Substitutions in a minibinder against a Streptomyces cyclase/dehydrase

The target is a cyclase/dehydrase from Streptomyces sp.

Target sequence: MDWGHVDPVLPQLTYRRRLTLHHGDLRVELIHPGPAHTTNDTLVWLPEQRVLFAGDVLLPGATPFVLMGSVTGSLHTLRLLRRLGPRVVVGGHGPLAGPEVIEETERYLLRLRRIATEGHAAGLTPLEAARRHGPGPFAHWSEPERLAANLHRAYAELGPAPLGTPLDVLACFGDLIAYNDGELPVSHA

Starting binder sequence: SDEDQKELKELVDAIVEALRKKGASEEEVQEIADALKKIVKSFSKDGDDDIAIEILKLILKLARS

Predicted complex (target, then binder):
């Protein structure tokens, strides 16, 4: 899996870009927040209705999946989304949510980064760190085993590589399966 | 064109169905549907059905990922 398919004409313009389409009084905003769920997420913001179509960047009731994207980039994206002030969030999966999903997702990602920092300092692999800590307060979210794959991304971001640098996805998925004692995860997308 | 207008209607209907499956209230569904129909009407008036189609395809993808 190679996530370097983005062709930057101007790096800042392709990384975080907001495009507002004006047609009469109508406004629709397309947002490229940079790496989050993937390296090439696009969101749609309807400012008059305060409705955010967030795709898999926000997943009400489900564990975020950032293996293909970025923990740090997702945290930056969440700050942008909080400033938009959505009343309604439409995720790629799960029920409609209010703005609270932004805070819940932030809490998960900050915990993920703490586990990665502590586990790496202790010499644990991402899988060992996932088993030691578990989903904690997020155990009720669907696909909590994503923690194992997400920790691979979080460990990688302790190093100097650009956000979203490709990982060996098959090996990381192997750890997600191993975390479930060899059972395949339940798919929601 | 008539084919474009049929596709736009199908996309709006699909987005509405996706919202209902997510538990949107009928008030929320109607508010969002009205916004989508305004998008369609506005771009169709200027002959830009293709742009409206791409916007609605993106919205549907985001609501069904």
């Amino acid at each position: 899996m190679d996530w370097g398919h983005v062709d930057p004409v101007l790096p800042q313009l392709t990384y975080r870009r907001r495009l507002t389409l004006h047609h009469g009084d109508l406004r629709v905003e397309l947002i490229h927040p940079g790496p989050a769920h993937t390296t090439n997420d696009t969101l749609v913001w309807l400012p008059e209705q305060r409705v955010l179509f967030a795709g898999d960047v926000l997943l009400p009731g489900a564990t975020p999946f950032v293996l293909m994207g970025s923990v740090t980039g997702s945290l930056h994206t969440l700050r942008l989304l909080r400033r938009l002030g959505p009343r309604v969030v439409v995720g790629g999966h799960g029920p409609l949510a209010g703005p609270e999903v932004i805070e819940e997702t932030e809490r998960y990602l900050l915990r993920l980064r703490r586990i990665a920092t502590e586990g790496h300092a202790a010499g644990l692999t991402p899988l060992e760190a996932a088993r030691r800590h578990g989903p904690g307060p997020f155990a009720h979210w669907s696909e909590p085993e994503r923690l194992a794959a997400n920790l691979h991304r979080a460990y990688a971001e302790l190093g100097p590589a650009p956000l979203g640098t490709p990982l060996d996805v098959l090996a990381c998925f192997g750890d997600l399966i191993a975390y479930n004692d060899g059972e395949l995860p339940v798919s929601h997308a | 064109s008539d084919e474009d207008q049929k596709e736009l209607k199908e996309l709006v209907d699909a987005i509405v169905e996706a919202l209902r499956k997510k538990g949107a209230s009928e008030e929320e569904v109607q508010e969002i549907a009205d916004a989508l129909k305004k998008i369609v009407k506005s771009f169709s008036k200027d002959g830009d059905d293709d742009i409206a189609i791409e916007i609605l395809k993106l919205i549907l993808k985001l609501a069904r990922s």

All structures and binding effects here are predictions from modelled interfaces, not measurements.

1. What does K22Q do? In binder helix 1, K22 lies against target V90, P95 and L96 and hydrogen-bonds to that region's backbone. Result: The variant is a poorer predicted binder. Glutamine keeps only the bond to target G91, suggesting that lysine's longer chain fits this loop better.

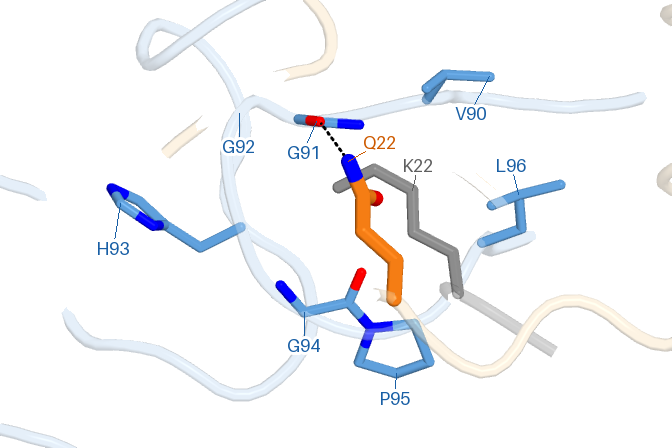
K22Q is shown with the old side chain in gray, the new one in orange and target residues V90 to L96 in blue. Dashes in these pictures mark polar contacts in a single prediction; the text follows the consensus of the predictions, so the two can differ.

2. How does L62Y+S65L fare? Binder L62, in helix 3, sits among target T42, L43, V44, F53 and G55, while the terminal S65 hydrogen-bonds to target D56. Result: The calculation strongly disfavors the pair. No reliable placement of the binder emerges, so contacts cannot show which substitution is responsible.

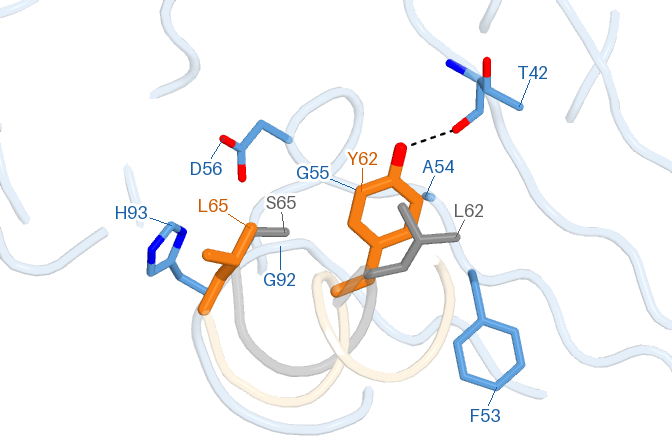
L62Y+S65L is shown with target T42, F53, G55, D56 and G92.

3. What follows from K38L in binder helix 2, where lysine only grazes target L26 and E48? Result: Predicted binding is about the same, and the starting binder remains the parent sequence. Leucine settles against target L26, but binder S42 loses its hydrogen bond to target H23, perhaps offsetting the gain.

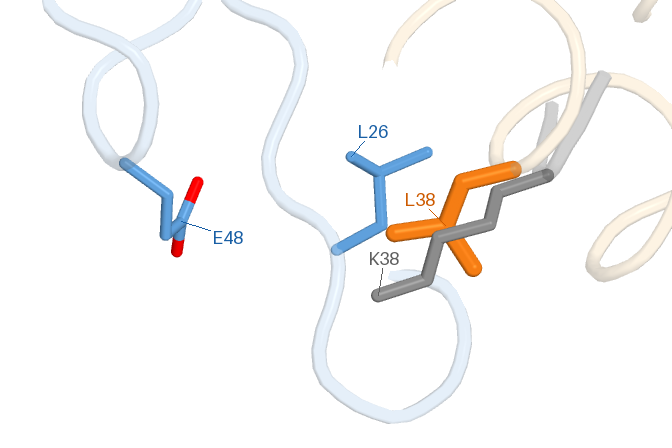
K38L is shown beside target L26 and E48.

4. What is the effect of I51E+A63V in helix 3? Binder I51 has no consistent partner, and A63 just brushes target V90, G91 and G92. Result: The pair is expected to enhance affinity, and this variant becomes the parent sequence. Valine rests against target F53 and V90, whereas glutamate hardly reaches target H23. Better filling of a hydrophobic patch is plausible, though this variant cannot separate the substitutions.

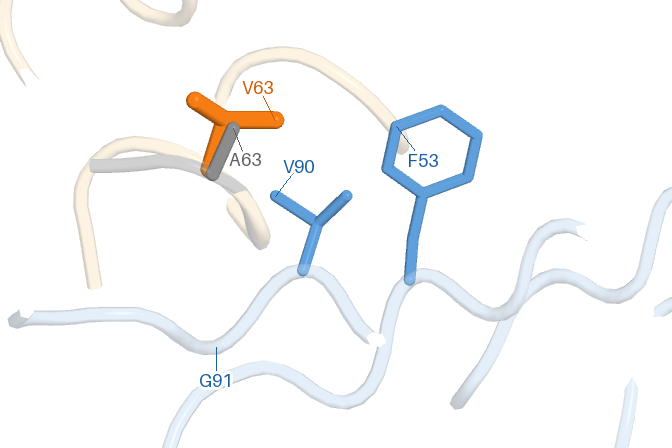
A63V is shown with target F53, V90 and G91.

5. How does A35M+L62Y compare? Binder A35, in helix 2, touches target Q49, and binder L62 occupies the patch around target V44 and F53. Result: The variant is far less likely to bind, by the model. Its bound arrangement is uncertain. Both variants containing L62Y behave this way, hinting that tyrosine is too bulky, although neither tests it alone.

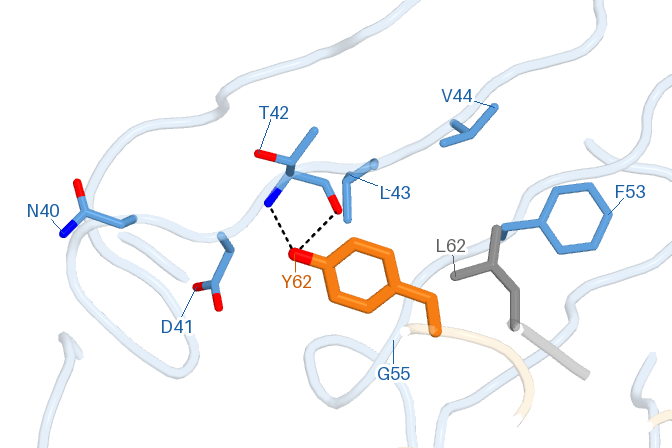
L62Y is shown among target T42, L43, V44, F53 and G55.

6. What happens with A35R+E51Q? Binder A35 meets target Q49, and binder E51 skims target H23. Result: This is a much poorer predicted binder. Arginine adds a salt bridge to target E48, a hydrogen bond to Q49 and contact with L26. However, binder I39 loses target L26, and binder F43 loses target L21. The polar gains may come at the expense of hydrophobic packing, but neither substitution can be singled out.

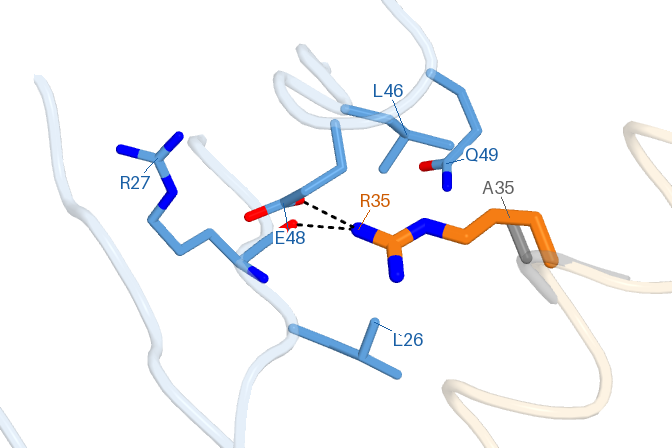
A35R is shown with target L26, E48 and Q49.

7. What does D46S do in binder helix 2, where aspartate leans on target H23? Result: Expected affinity is essentially unchanged, and the substitution is not kept. Serine makes only marginal contact with the histidine, suggesting that close packing here contributes little.

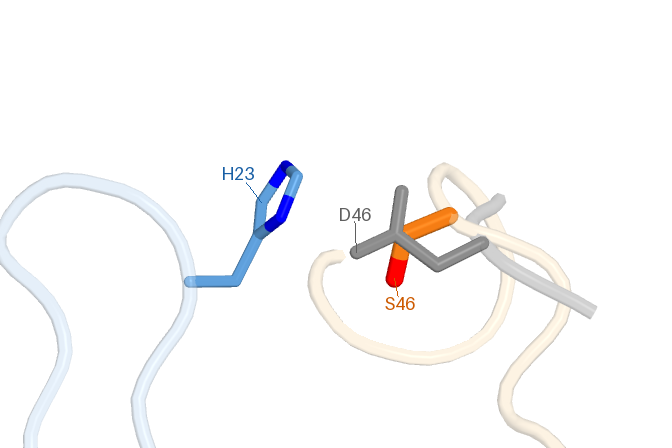
D46S is shown beside target H23.

8. How does I59P fare in binder helix 3, where isoleucine lies against target V44 and F53? Result: It is computed to be highly unfavorable. Proline retains target F53 but loses V44, and neighboring binder L58 loses target T42. Proline has a shorter reach and no backbone amide hydrogen, so it probably disturbs both the packing and the helix.

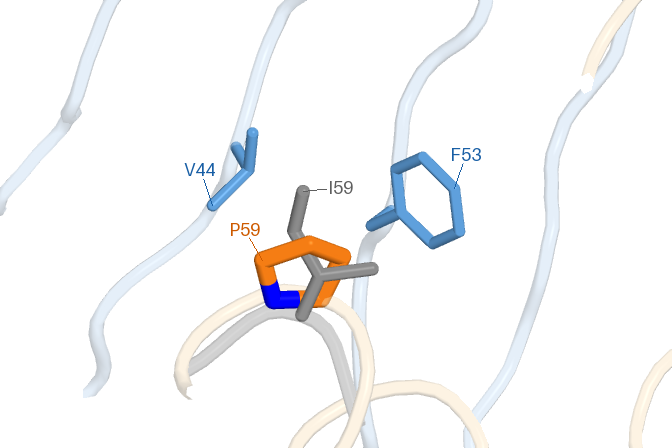
I59P is shown with target V44 and F53.

9. What is the effect of I39A in binder helix 2, where isoleucine covers target L26 and V28? Result: The substitution is expected to reduce affinity sharply. Alanine scarcely reaches either residue. These nonpolar strand residues appear to need a larger hydrophobic partner than a methyl group.

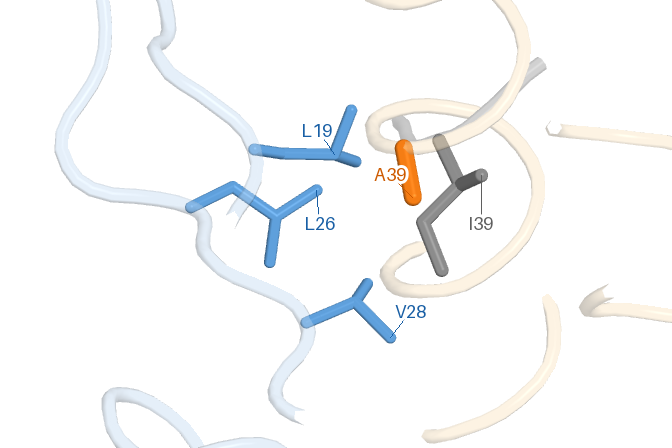
I39A is shown with target L19, L26 and V28.

10. What happens with V63A, which restores the starting residue where binder valine contacts target F53 and V90? Result: The calculation disfavors the reversal, so V63 stays. Alanine only brushes that patch, and binder S65 loses its packing against target G55 and D56. Because binder E51 is unchanged, this comparison isolates a benefit from valine, probably through its extra nonpolar bulk.

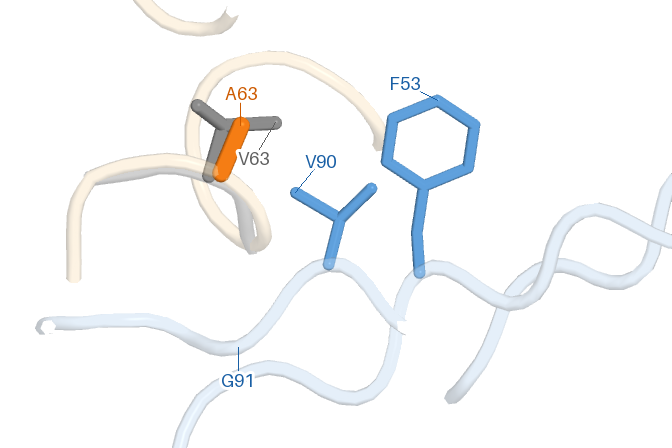
V63A is shown with target F53, V90 and G91.

11. What follows from S42R in binder helix 2, where serine hydrogen-bonds to the backbone of target H23? Result: The variant is a better predicted binder and becomes the parent sequence. Arginine lies along target H23 and L26 and forms a salt bridge with D25. Binder K38 also engages target D25 and L26, and binder F43 gains target L26. A long side chain with a positive tip seems to suit this nonpolar surface bordered by an acidic residue.

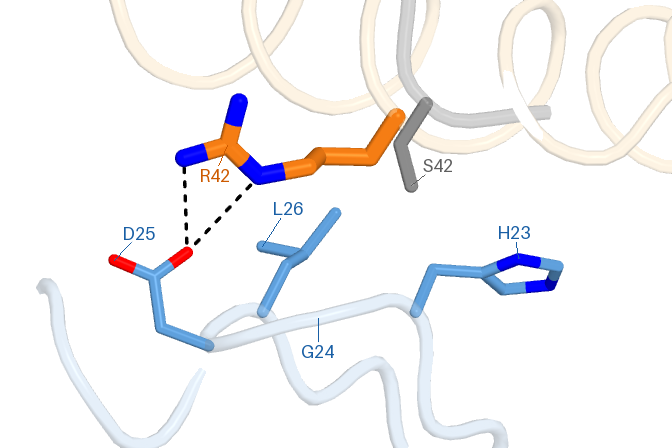
S42R is shown with target H23, G24, D25 and L26.

12. How does D48I compare? Binder D48, in the loop between helices 2 and 3, rests against target H23. Result: By the model, binding becomes far less likely. Isoleucine finds no lasting partner, binder K38 loses target L26, and binder F43 loses target V28. Aspartate often suits turns, so its replacement may alter the loop and shift helix 2.

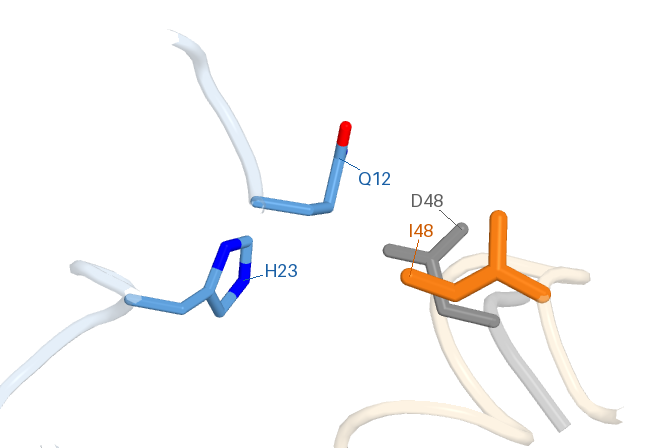
D48I is shown with target Q12 and H23.

13. What does I32V do in binder helix 2, where isoleucine touches target F53? Result: The calculation shows no clear preference, and I32 stays. Valine still reaches the phenylalanine, which may explain the tolerance, although binder L19 and K22 lose contact with target V90.

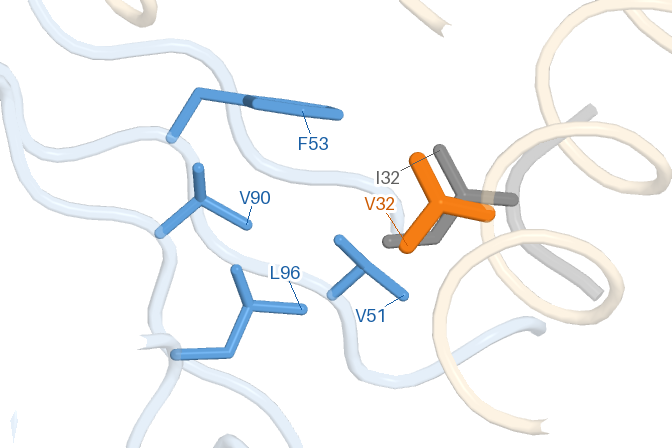
I32V is shown with target V51, F53, V90 and L96.

14. How does D46S fare now that the parent sequence carries R42? Here binder D46 both touches and hydrogen-bonds to target H23. Result: Predicted binding again holds about level, and D46 is retained. Serine preserves the hydrogen bond without the packing, so the negative charge appears dispensable.

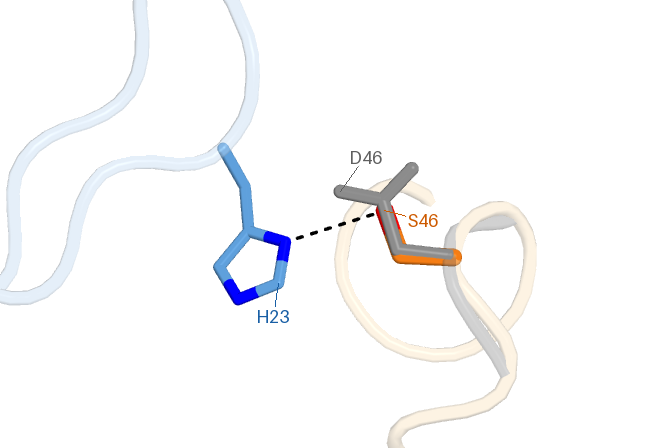
D46S is shown next to target H23.

15. What is the effect of L62I, where binder leucine nestles against target L43, V44, F53 and G55? Result: It is strongly disfavored by the calculation. Isoleucine keeps the strand contacts but loses target G55. Binder V63 also loses target V90, and the salt bridge from binder K38 to target D25 disappears. Leucine and isoleucine are the same size, so branching closer to the backbone probably changes how the binder sits.

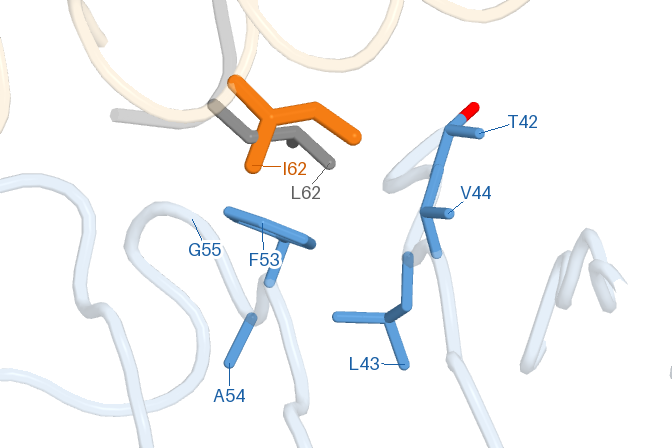
L62I is shown among target L43, V44, F53 and G55.

16. What happens with K22V? In the parent sequence, binder K22 contacts target V90 and L96 and hydrogen-bonds to the backbone of target G91 and G92. Result: The substitution is expected to reduce affinity. Valine only grazes target G94 and P95, while binder L19 and V63 lose target V90. The likely cause is a short side chain that cannot donate hydrogen bonds.

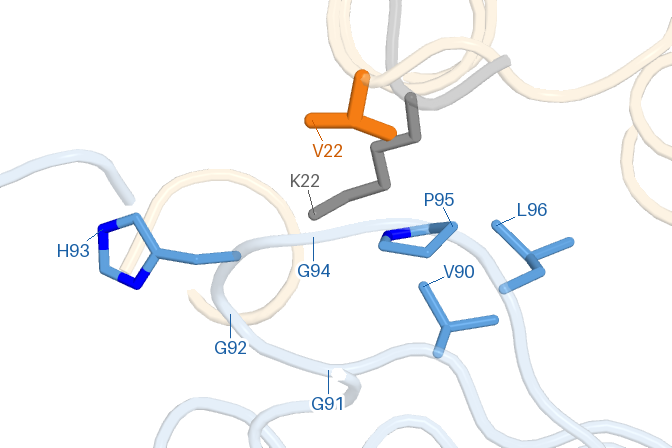
K22V is shown beside target residues V90 to L96.

17. How does K22I+E51V compare? Binder K22 bonds to the target's glycine-rich loop between V90 and L96, and binder E51 lightly touches target H23. Result: The variant is a far poorer predicted binder. Isoleucine keeps target L96 but no hydrogen bonds, the new valine meets target L10, and binder K38 loses target D25 and L26. Removing lysine probably contributes, as with K22Q and K22V, but each substitution's share is unresolved.

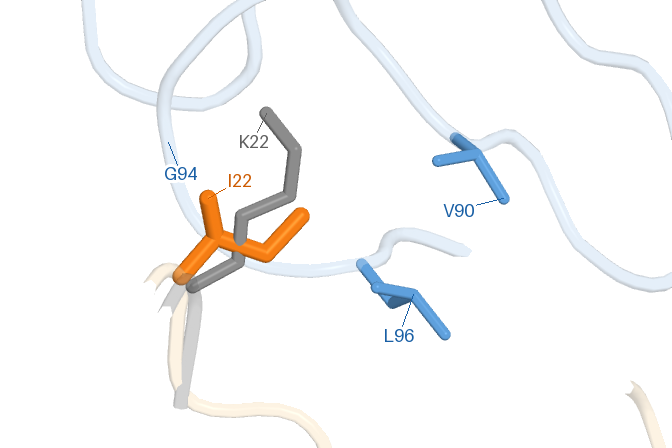
K22I is shown with target V90, G94 and L96, with the old binder overlaid on the new pose.

18. What does L58I do in binder helix 3, where leucine lies against target V44? Result: Computed binding is much the same, and the substitution is not adopted. Isoleucine only skims target L30, T42 and V44, suggesting that a close fit matters less here than at binder position 62.

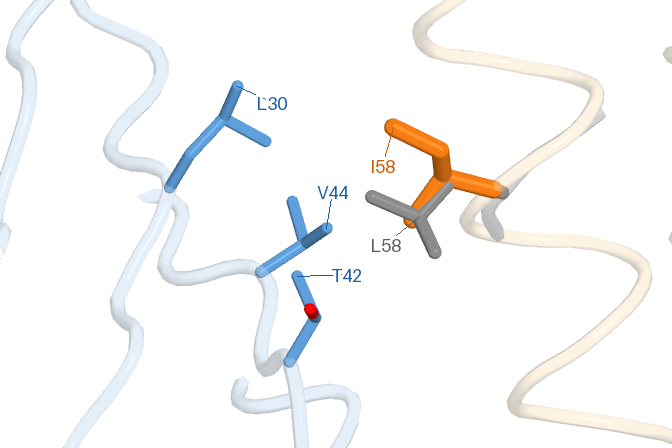
L58I is shown with target L30, T42 and V44.

The best design overall carries S42R+I51E+A63V. It is a better predicted binder than the starting sequence, and its interface is modelled with confidence.

Final binder sequence: SDEDQKELKELVDAIVEALRKKGASEEEVQEIADALKKIVKRFSKDGDDDEAIEILKLILKLVRS

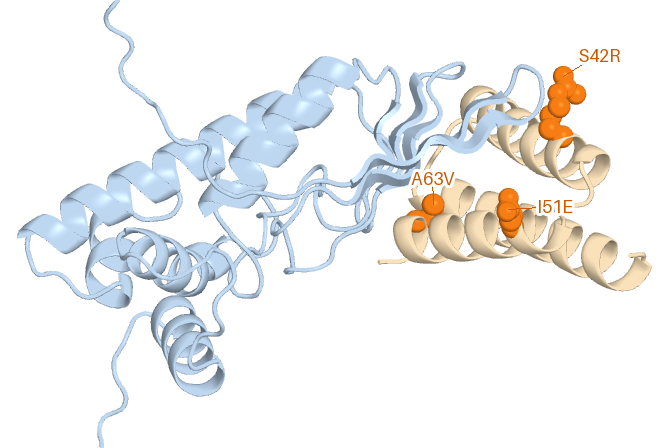
The final complex is shown with the target in pale blue, the binder in pale orange and side chains that differ from the start as orange spheres.

Against this target, the predictions favor well-fitted aliphatic side chains over the nonpolar strands. Binder I39 covers target L26 and V28, binder I59 and L62 cover target V44 and F53, and binder V63 reaches target F53 and V90. Position 62 is sensitive to shape, preferring leucine even to isoleucine.

Around that core, the predictions favor long, positively charged side chains: binder K22 to hydrogen-bond to the backbone of target G91 and G92, and binder R42 to pair with target D25. Aspartate is preferred to isoleucine at binder loop position 48. The binder tolerates I32V, D46S and L58I, as it does K38L before R42 is introduced, while the separate contribution of E51 is unknown.

The calculations argue against shrinking binder position 39 or 63 to alanine, placing proline at 59, or replacing K22, D48 or L62 with the residues tried. They also caution against adding polar contacts at the cost of existing hydrophobic packing.